Student: What are the target and the starting design, and how do they sit together?

The target, an Ead/Ea22-like family protein or one domain of it: MSINKGEPMSNIDKQALLGADKHANQHRLSRLIIEANSAELRAIAEAVEQYTDQLIAALADSEKRIAELESKLSKPVLLPKTNGYWTEQEKAYEEAITLAKRQVRLAGFSVEDM

The starting design, a 63-residue minibinder: MRRRRRDDGDVSDEEIRALMRWIRQWMRVFQRLGGTSSPSAREFIIALQTIYRLLRRYLRRRS

Folding the sequences together gives this model.
């Protein structure tokens, strides 16, 4: 399954949801749940708390998965050394390995010599 | 210091509106990340929309 790197949250979105506004709104929810006289408002606040807690946890899990995948991608792909040898068979081999290294790098991986 | 609580224990309209803004931000971000593509994501968006409307209706009843 390929990973889509085109969908990360912006820093502005992270601050709006998870920054100071998160703490202020969680505090408001705690106050509403305890102090609101309206049973309707208490029930709404409990639902907001439940859903936002679930979404915050899902974001934390997604970030953990992204970090794990990035760690895996940081490991180089090992490919044979190219020596620049002059026989026709050695030229074809060396050109094929050079092309393979280029394609691996274009796909976003690093390459090291074996 | 002890501030006397209001008789009904209600929070201010501004605090409810702050929660509504936060809920709207959740909806906006979740839709942008493609959250409408799965049944569970769709359920979250519908739930957040419902909560937003309930809070708005509650505020109108207070005023």
């Amino acid at each position: 399954m390929s990973i889509n790197k085109g969908e990360p949250m912006s820093n502005i979105d992270k601050q709006a949801l998870l920054g100071a506004d998160k703490h202020a709104n969680q505090h408001r929810l705690s106050r509403l749940i305890i102090e609101a006289n309206s049973a309707e408002l208490r029930a709404i606040a409990e639902a907001v708390e439940q859903y936002t807690d679930q979404l915050i946890a899902a974001l934390a899990d997604s970030e953990k998965r992204i970090a794990e995948l990035e760690s895996k991608l940081s490991k180089p792909v090992l490919l044979p050394k190219t020596n620049g040898y002059w026989t026709e068979q050695e030229k074809a081999y060396e050109e094929a390995i050079t092309l393979a290294k280029r394609q691996v790098r274009l796909a976003g991986f690093s390459v090291e010599d074996m | 210091m002890r501030r006397r609580r209001r008789d009904d224990g209600d929070v201010s309209d501004e605090e409810i509106r702050a929660l509504m803004r936060w809920i709207r931000q959740w909806m906006r971000v979740f839709q942008r990340l493609g959250g409408t593509s799965s049944p569970s994501a769709r359920e979250f968006i519908i739930a957040l929309q419902t909560i937003y409307r309930l809070l708005r209706r509650y505020l109108r009843r207070r005023s």

Tutor: The binder lays two helices against a largely helical site. On the first, L19, W22 and W26 meet a patch including target L17, L29 and L55, while E15 and R32 form salt bridges with target R31 and D13. The second runs along target Y51, I44 and L41. The structures and every effect on binding here are computed predictions, not measurements.

Student: The first candidate has V11->E and F30->L, both on the first helix. Binder V11 rests on target L32, and F30 on target L55. What happens?

Tutor: It is a better predicted binder and becomes the running best. L30 still reaches target L55, E11 finds no steady partner, and binder W26 loses target T52. Those contacts don't explain the gain, and neither replacement can be credited alone.

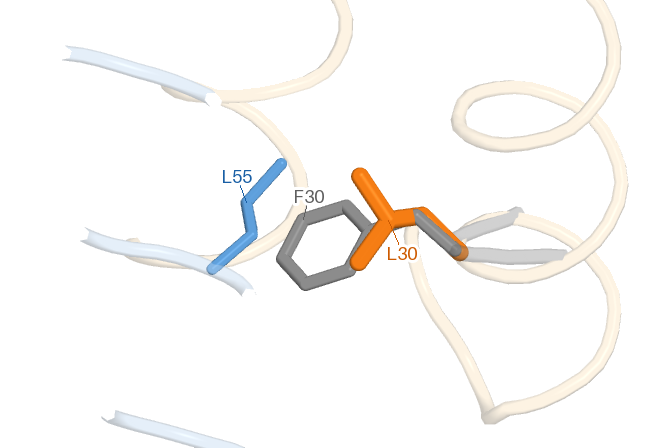
F30->L beside target L55, with the old side chain gray, the new one orange and target residues blue. In every panel, a dashed line is a polar contact in that particular model; the discussion ignores those that don't recur across predictions.

Student: What about E15->Q with A18->S? Both binder residues lie against target R28, and E15 also pairs with target R31.

Tutor: Predicted binding is greatly reduced. Q15 hydrogen-bonds to R28 and S18 still touches it, but the salt bridge to R31 is gone, as is binder Y58's contact with target S38. A neutral amide probably suits these arginines less than an acid, though serine may share the blame.

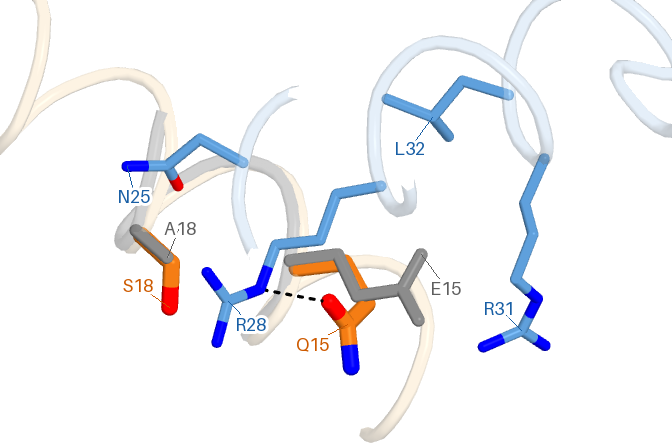
E15->Q and A18->S near target N25, R28, R31 and L32.

Student: Next come L30->I and F44->M. L30 touches target L55, and F44, on the second helix, covers target Y51, Q54 and L55.

Tutor: The modelled interaction gets weaker. Both new side chains touch L55, but M44 misses Y51 and Q54. That lost coverage could matter, or isoleucine's branching near the backbone could suit the helix less well.

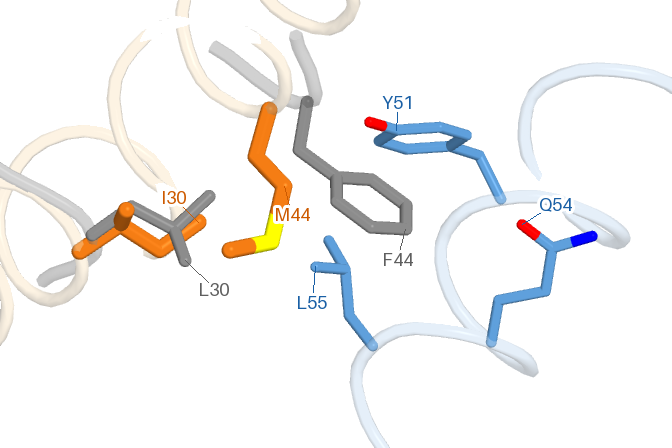
F44->M and L30->I beside target Y51, Q54 and L55.

Student: And W22->N with Q25->Y? W22 hydrogen-bonds to the backbone of target L17 and lies against target L17, K22, N25 and T52. Binder Q25 only grazes target A16 and L17.

Tutor: This candidate is far less likely to bind, by the model, which cannot place it confidently. Asparagine can donate a hydrogen bond but lacks tryptophan's reach and broad surface, so losing W22 is the likelier cause, though it isn't isolated.

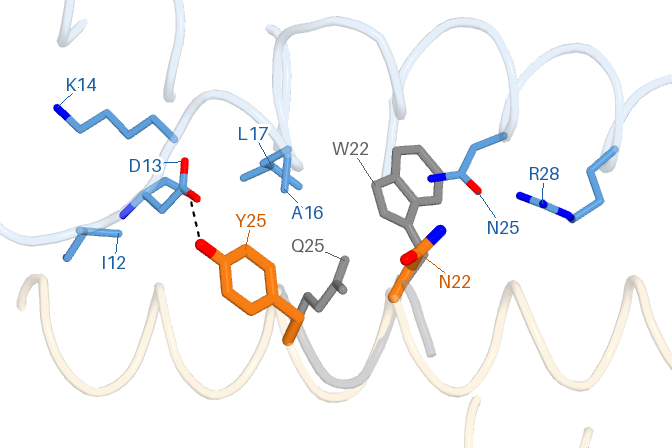
W22->N and Q25->Y near target A16, L17, N25 and R28.

Student: Suppose we combine E15->K, R32->E and R57->A. E15 bridges to target R31, R32 bridges to target D13, and R57 hardly reaches target E40.

Tutor: The predicted effect is strongly negative. K15 lies against target R28, R31 and L32, E32 sits near target D13, and A57 has no steady contact. Binder L48 gains target L55, but W22 loses its hydrogen bond. Turning salt bridges into like-charge encounters plausibly accounts for the drop.

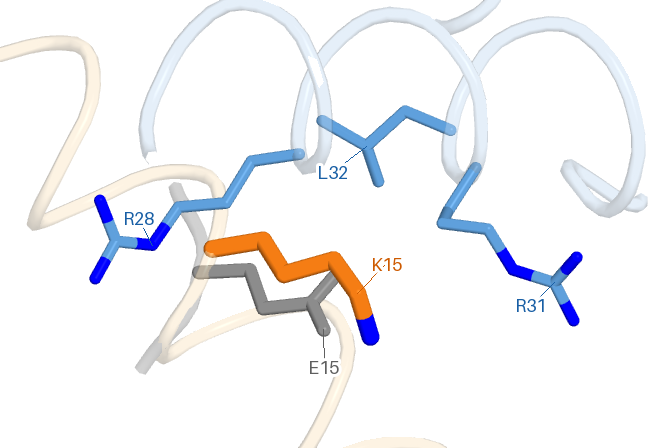
E15->K beside target R28, R31 and L32.

Student: What if E15->Q, at the residue facing target R28 and R31, comes with A47->N? A47 rests on target Y51.

Tutor: It is a poorer predicted binder. Q15 again trades the salt bridge for a hydrogen bond to R28, and N47 adds a hydrogen bond to Y51. Both candidates with Q15 fall behind, which suggests the charge matters, although each carries another replacement.

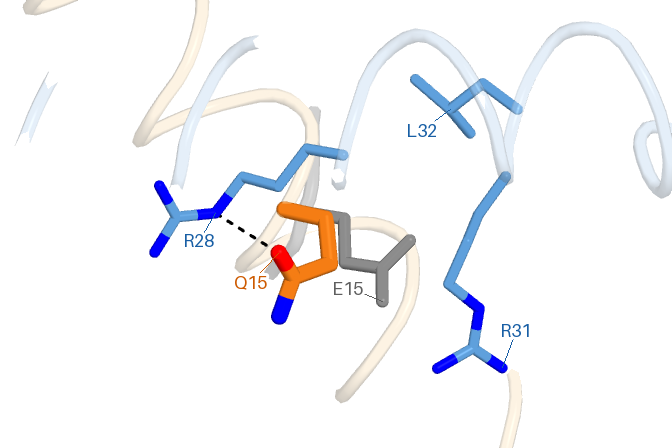
E15->Q beside target R28, R31 and L32.

Student: How does L48->I do alone? This second-helix leucine only brushes target Y51 and L55.

Tutor: The modelled interaction gets much weaker. I48 brushes just Y51, and binder V29 gains target M9. Such small contact changes don't explain so large a loss. Isoleucine's different branching may disturb how the binder's helices fit together.

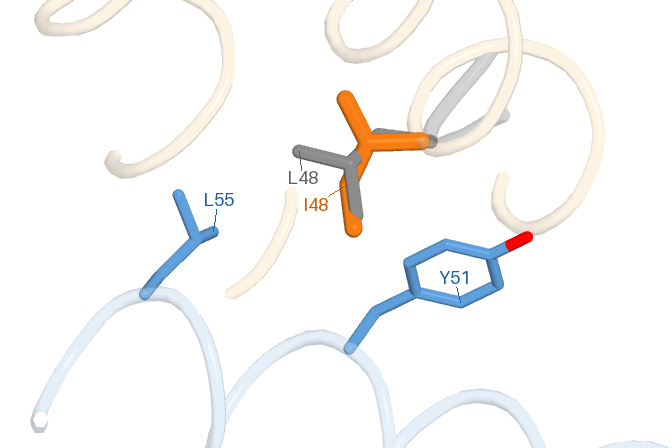
L48->I near target Y51 and L55.

Student: Now Q25->D and W26->L. Binder Q25 skims target A16 and L17, while W26 sits among target L17, L55, I56 and L59.

Tutor: Predicted binding is sharply reduced, and no reliable pose emerges. Leucine is hydrophobic but probably too small to fill the tryptophan's place. Aspartate, which favors helices less than glutamine, could also contribute.

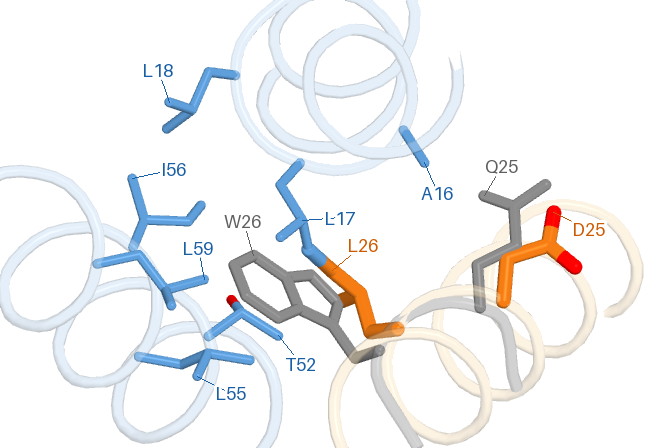
W26->L and Q25->D near target A16, L17, L55, I56 and L59.

Student: What of R62->N? That arginine, near the end of the second helix, has no steady target contact.

Tutor: The predicted effect is positive, and this becomes the running best. N62 has no steady contact either, so the interface offers no explanation. Removing a charge from an arginine-rich stretch might ease repulsion within the binder.

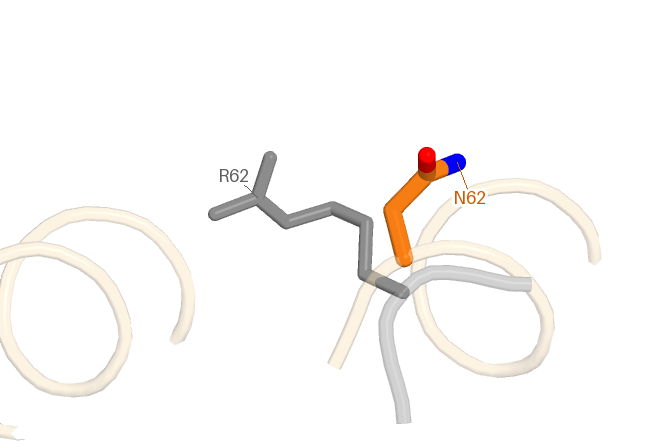
R62->N, with no target residue close enough to be drawn.

Student: Then there are A18->L and L33->V on the first helix. A18 meets target R28, and L33 lightly touches target E7, M9 and L59.

Tutor: That gives a much poorer predicted binder. L18 still meets R28 and V33 settles on M9, so the contacts reveal no clear cause. Position 18 may prefer alanine, given the earlier candidate with serine, but neither case isolates it.

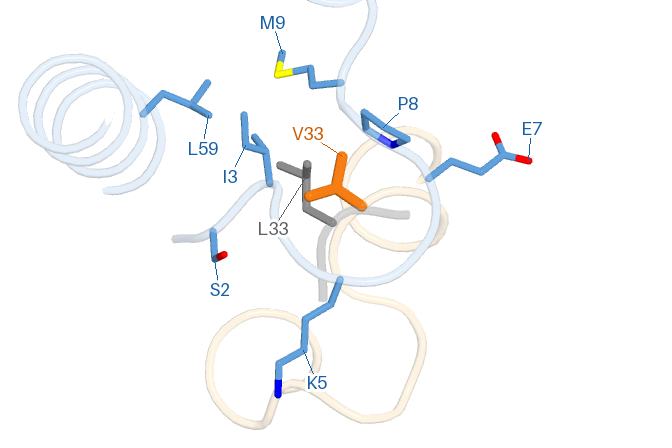
L33->V near target E7, P8, M9 and L59.

Student: What does L54->R do? Binder L54 leans on target I44.

Tutor: Predicted binding is essentially unchanged, so L54 stays. R54 also leans on I44, and binder L48 picks up target L55. The hydrocarbon part of arginine can probably stand in for leucine here.

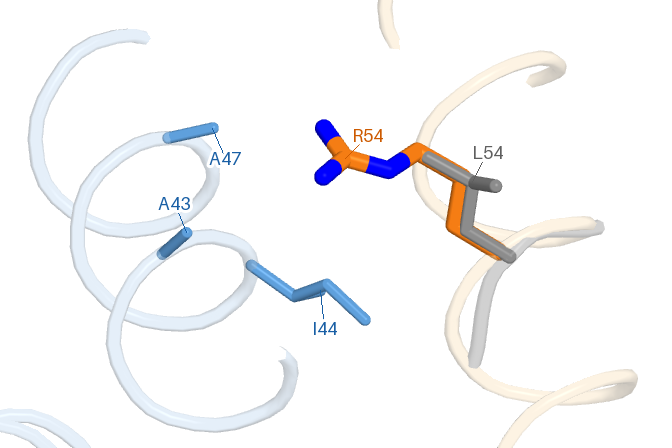
L54->R beside target A43, I44 and A47.

Student: And Y58->W, further along that helix? Y58 lies against target S38, E40 and L41.

Tutor: The modelled interaction stays about as strong, and the running best stands. W58 keeps those neighbors and adds a hydrogen bond to S38. Either ring seems to serve, and an extra hydrogen bond need not bring a gain.

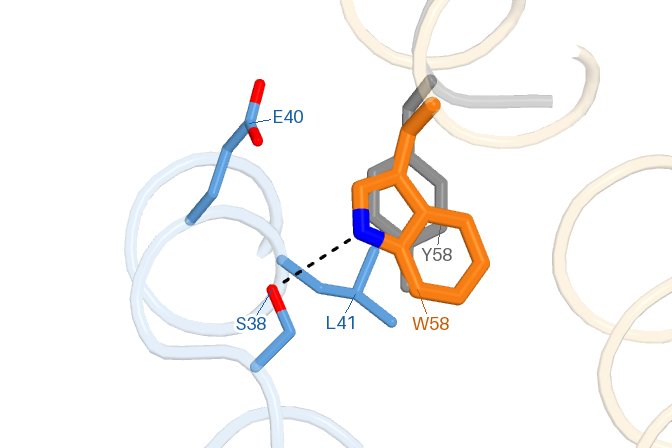
Y58->W beside target S38, E40 and L41.

Student: Take L33->F with Y58->R. L33 is at the fringe of target E7, M9 and L59, and Y58 covers target S38, E40 and L41.

Tutor: This one is much less likely to bind, by the model. F33 presses on target E7, P8 and M9. R58 hydrogen-bonds to S38, bridges to E40 and touches L41. However, binder W26, I51 and L54 lose target L59, V48 and I44, respectively. The new contacts at the edges may pull the binder off its central hydrophobic ones.

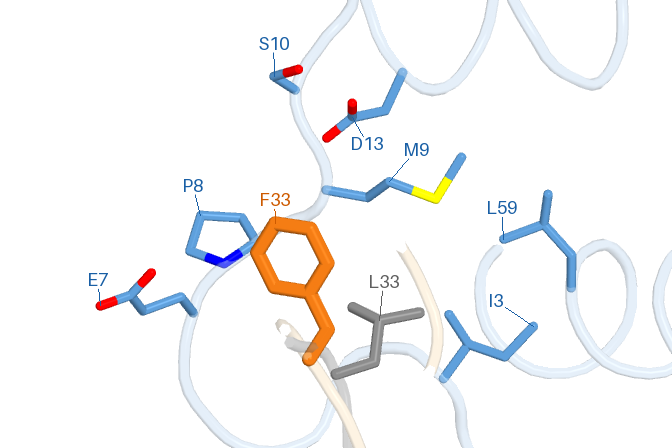
L33->F near target E7, P8, M9 and L59.

Student: How about L19->P and L54->F? L19 nestles against target N25, R28 and L29, and L54 against target I44.

Tutor: The predicted effect is heavily negative, with no dependable pose. Losing leucine's fit is a plausible cause, and proline lacks the backbone hydrogen that the middle of a helix needs. The share due to F54 is unknown.

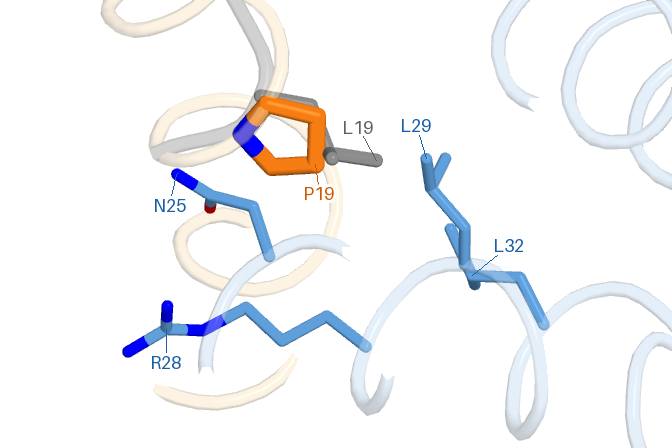
L19->P near target N25, R28, L29 and L32.

Student: Another candidate has E15->D, F44->R and A47->P. In the running best, E15 bridges to target R28 and R31, F44 covers target Y51, Q54 and L55, and A47 touches Y51.

Tutor: Predicted binding is improved, and all three carry forward in the new running best. D15 keeps both salt bridges, R44 makes a hydrogen bond involving backbone with target Y51, and P47 rests on Y51. Binder L48 now sits against target Y51 and L55, and D8 gains a hydrogen bond to target N37, while I51 loses target A47 and Y51. The second helix may be reseating, so F44's broad coverage appears dispensable in this combination. No single replacement can take the credit.

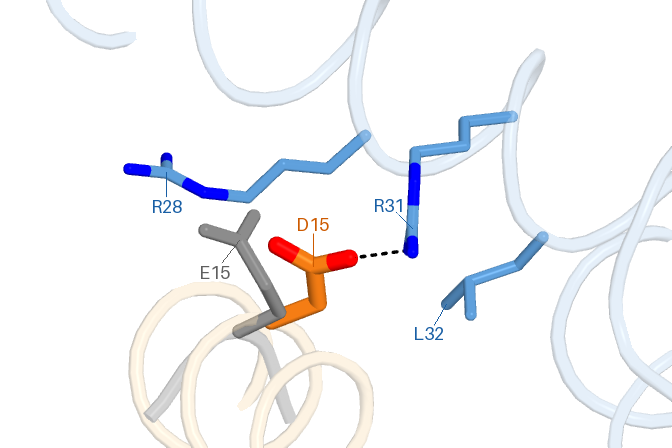
E15->D beside target R28, R31 and L32.

Student: What follows from S12->D, R28->A and I51->L? Binder S12 grazes target L32 and L41, the binder's own R28 has no steady contact, and I51 touches target V48.

Tutor: The predicted effect is about neutral, and none is kept. D12 bridges to target R31 and meets L32 and L41, L51 touches target A47 and V48, and A28 stays out of contact. The hydrogen bonds from binder D8 and W22 disappear, so gains and losses may cancel.

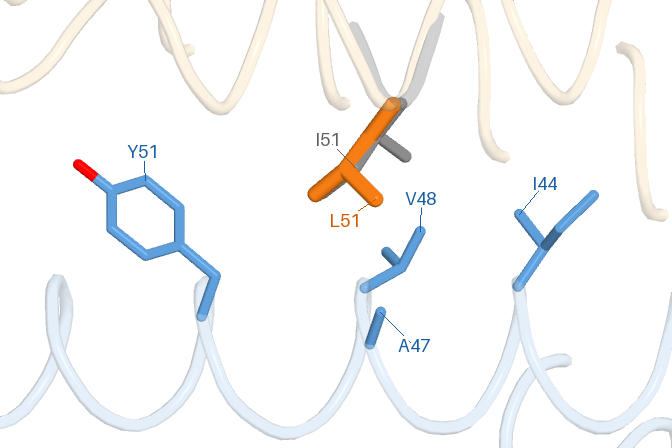
I51->L beside target I44, A47, V48 and Y51.

Student: Consider L19->R, Q25->L and R44->I. L19 contacts target N25 and L29, Q25 skims target A16 and L17, and R44 has its hydrogen bond with target Y51.

Tutor: It is a far poorer predicted binder, and its placement is uncertain. Arginine at 19 would put a charge against hydrophobic L29 and near target R28. Like proline, it may spoil a site suited to leucine, though the other replacements could matter too.

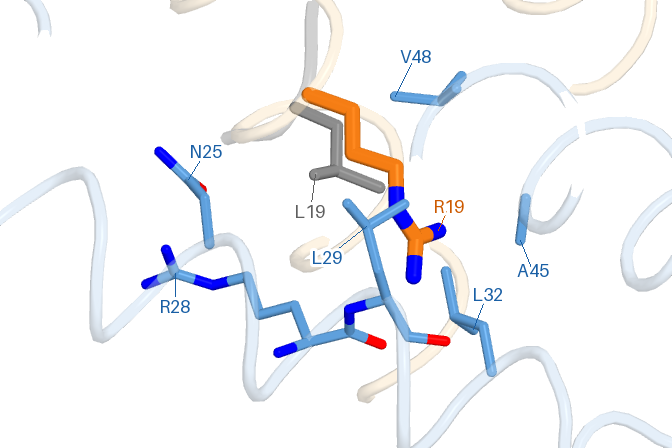
L19->R, laid onto the earlier design's pose, near target N25, R28, L29 and V48.

Student: And E11->D? In the running best, E11 forms a salt bridge with target R31.

Tutor: Predicted binding is much the same, so E11 remains. The shorter D11 has no steady contact. This bridge seems optional, perhaps because binder D15 already pairs with R31.

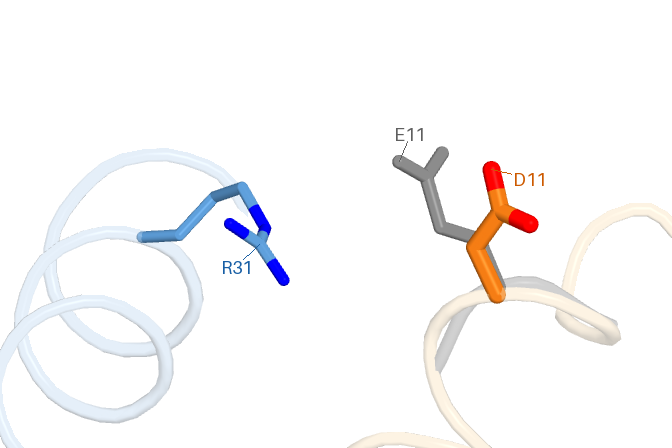
E11->D near target R31.

Student: Which design is best overall?

Tutor: The one carrying V11->E, F30->L, R62->N, E15->D, F44->R and A47->P. It is a far better predicted binder than the start, and its interface is modelled with confidence.

Its sequence: MRRRRRDDGDESDEDIRALMRWIRQWMRVLQRLGGTSSPSARERIIPLQTIYRLLRRYLRRNS

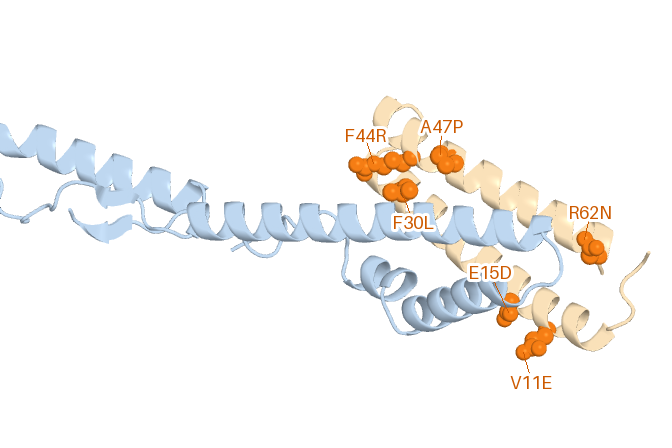
The final complex, target pale blue and binder pale orange, with side chains that differ from the start as orange spheres.

Student: So what does this target want from a binder?

Tutor: The predictions favor a hydrophobic center on the first helix: L19 against target N25 and L29, W22 hydrogen-bonded to the backbone of target L17, W26 among target L17, L18, L55, I56 and L59, and L30 on target L55. Around it they favor complementary charges, with an acid at binder position 15 facing target R28 and R31, and arginine at 32 facing target D13.

On the second helix, they favor leucine at 48 near target Y51 and L55, accept R44 and P47 together beside Y51, and allow leucine or arginine at 54 and tyrosine or tryptophan at 58. Away from the interface, asparagine is preferred to arginine at 62.

They argue against shrinking W22 or W26, putting proline or arginine at 19, removing or reversing the charge at 15, and reversing it at 32. Changes at 18, 25 and 33 also appear only in poorer candidates. All of those warnings come from combined replacements, so they are less certain than the one against isoleucine at 48, which sharply reduces predicted binding on its own.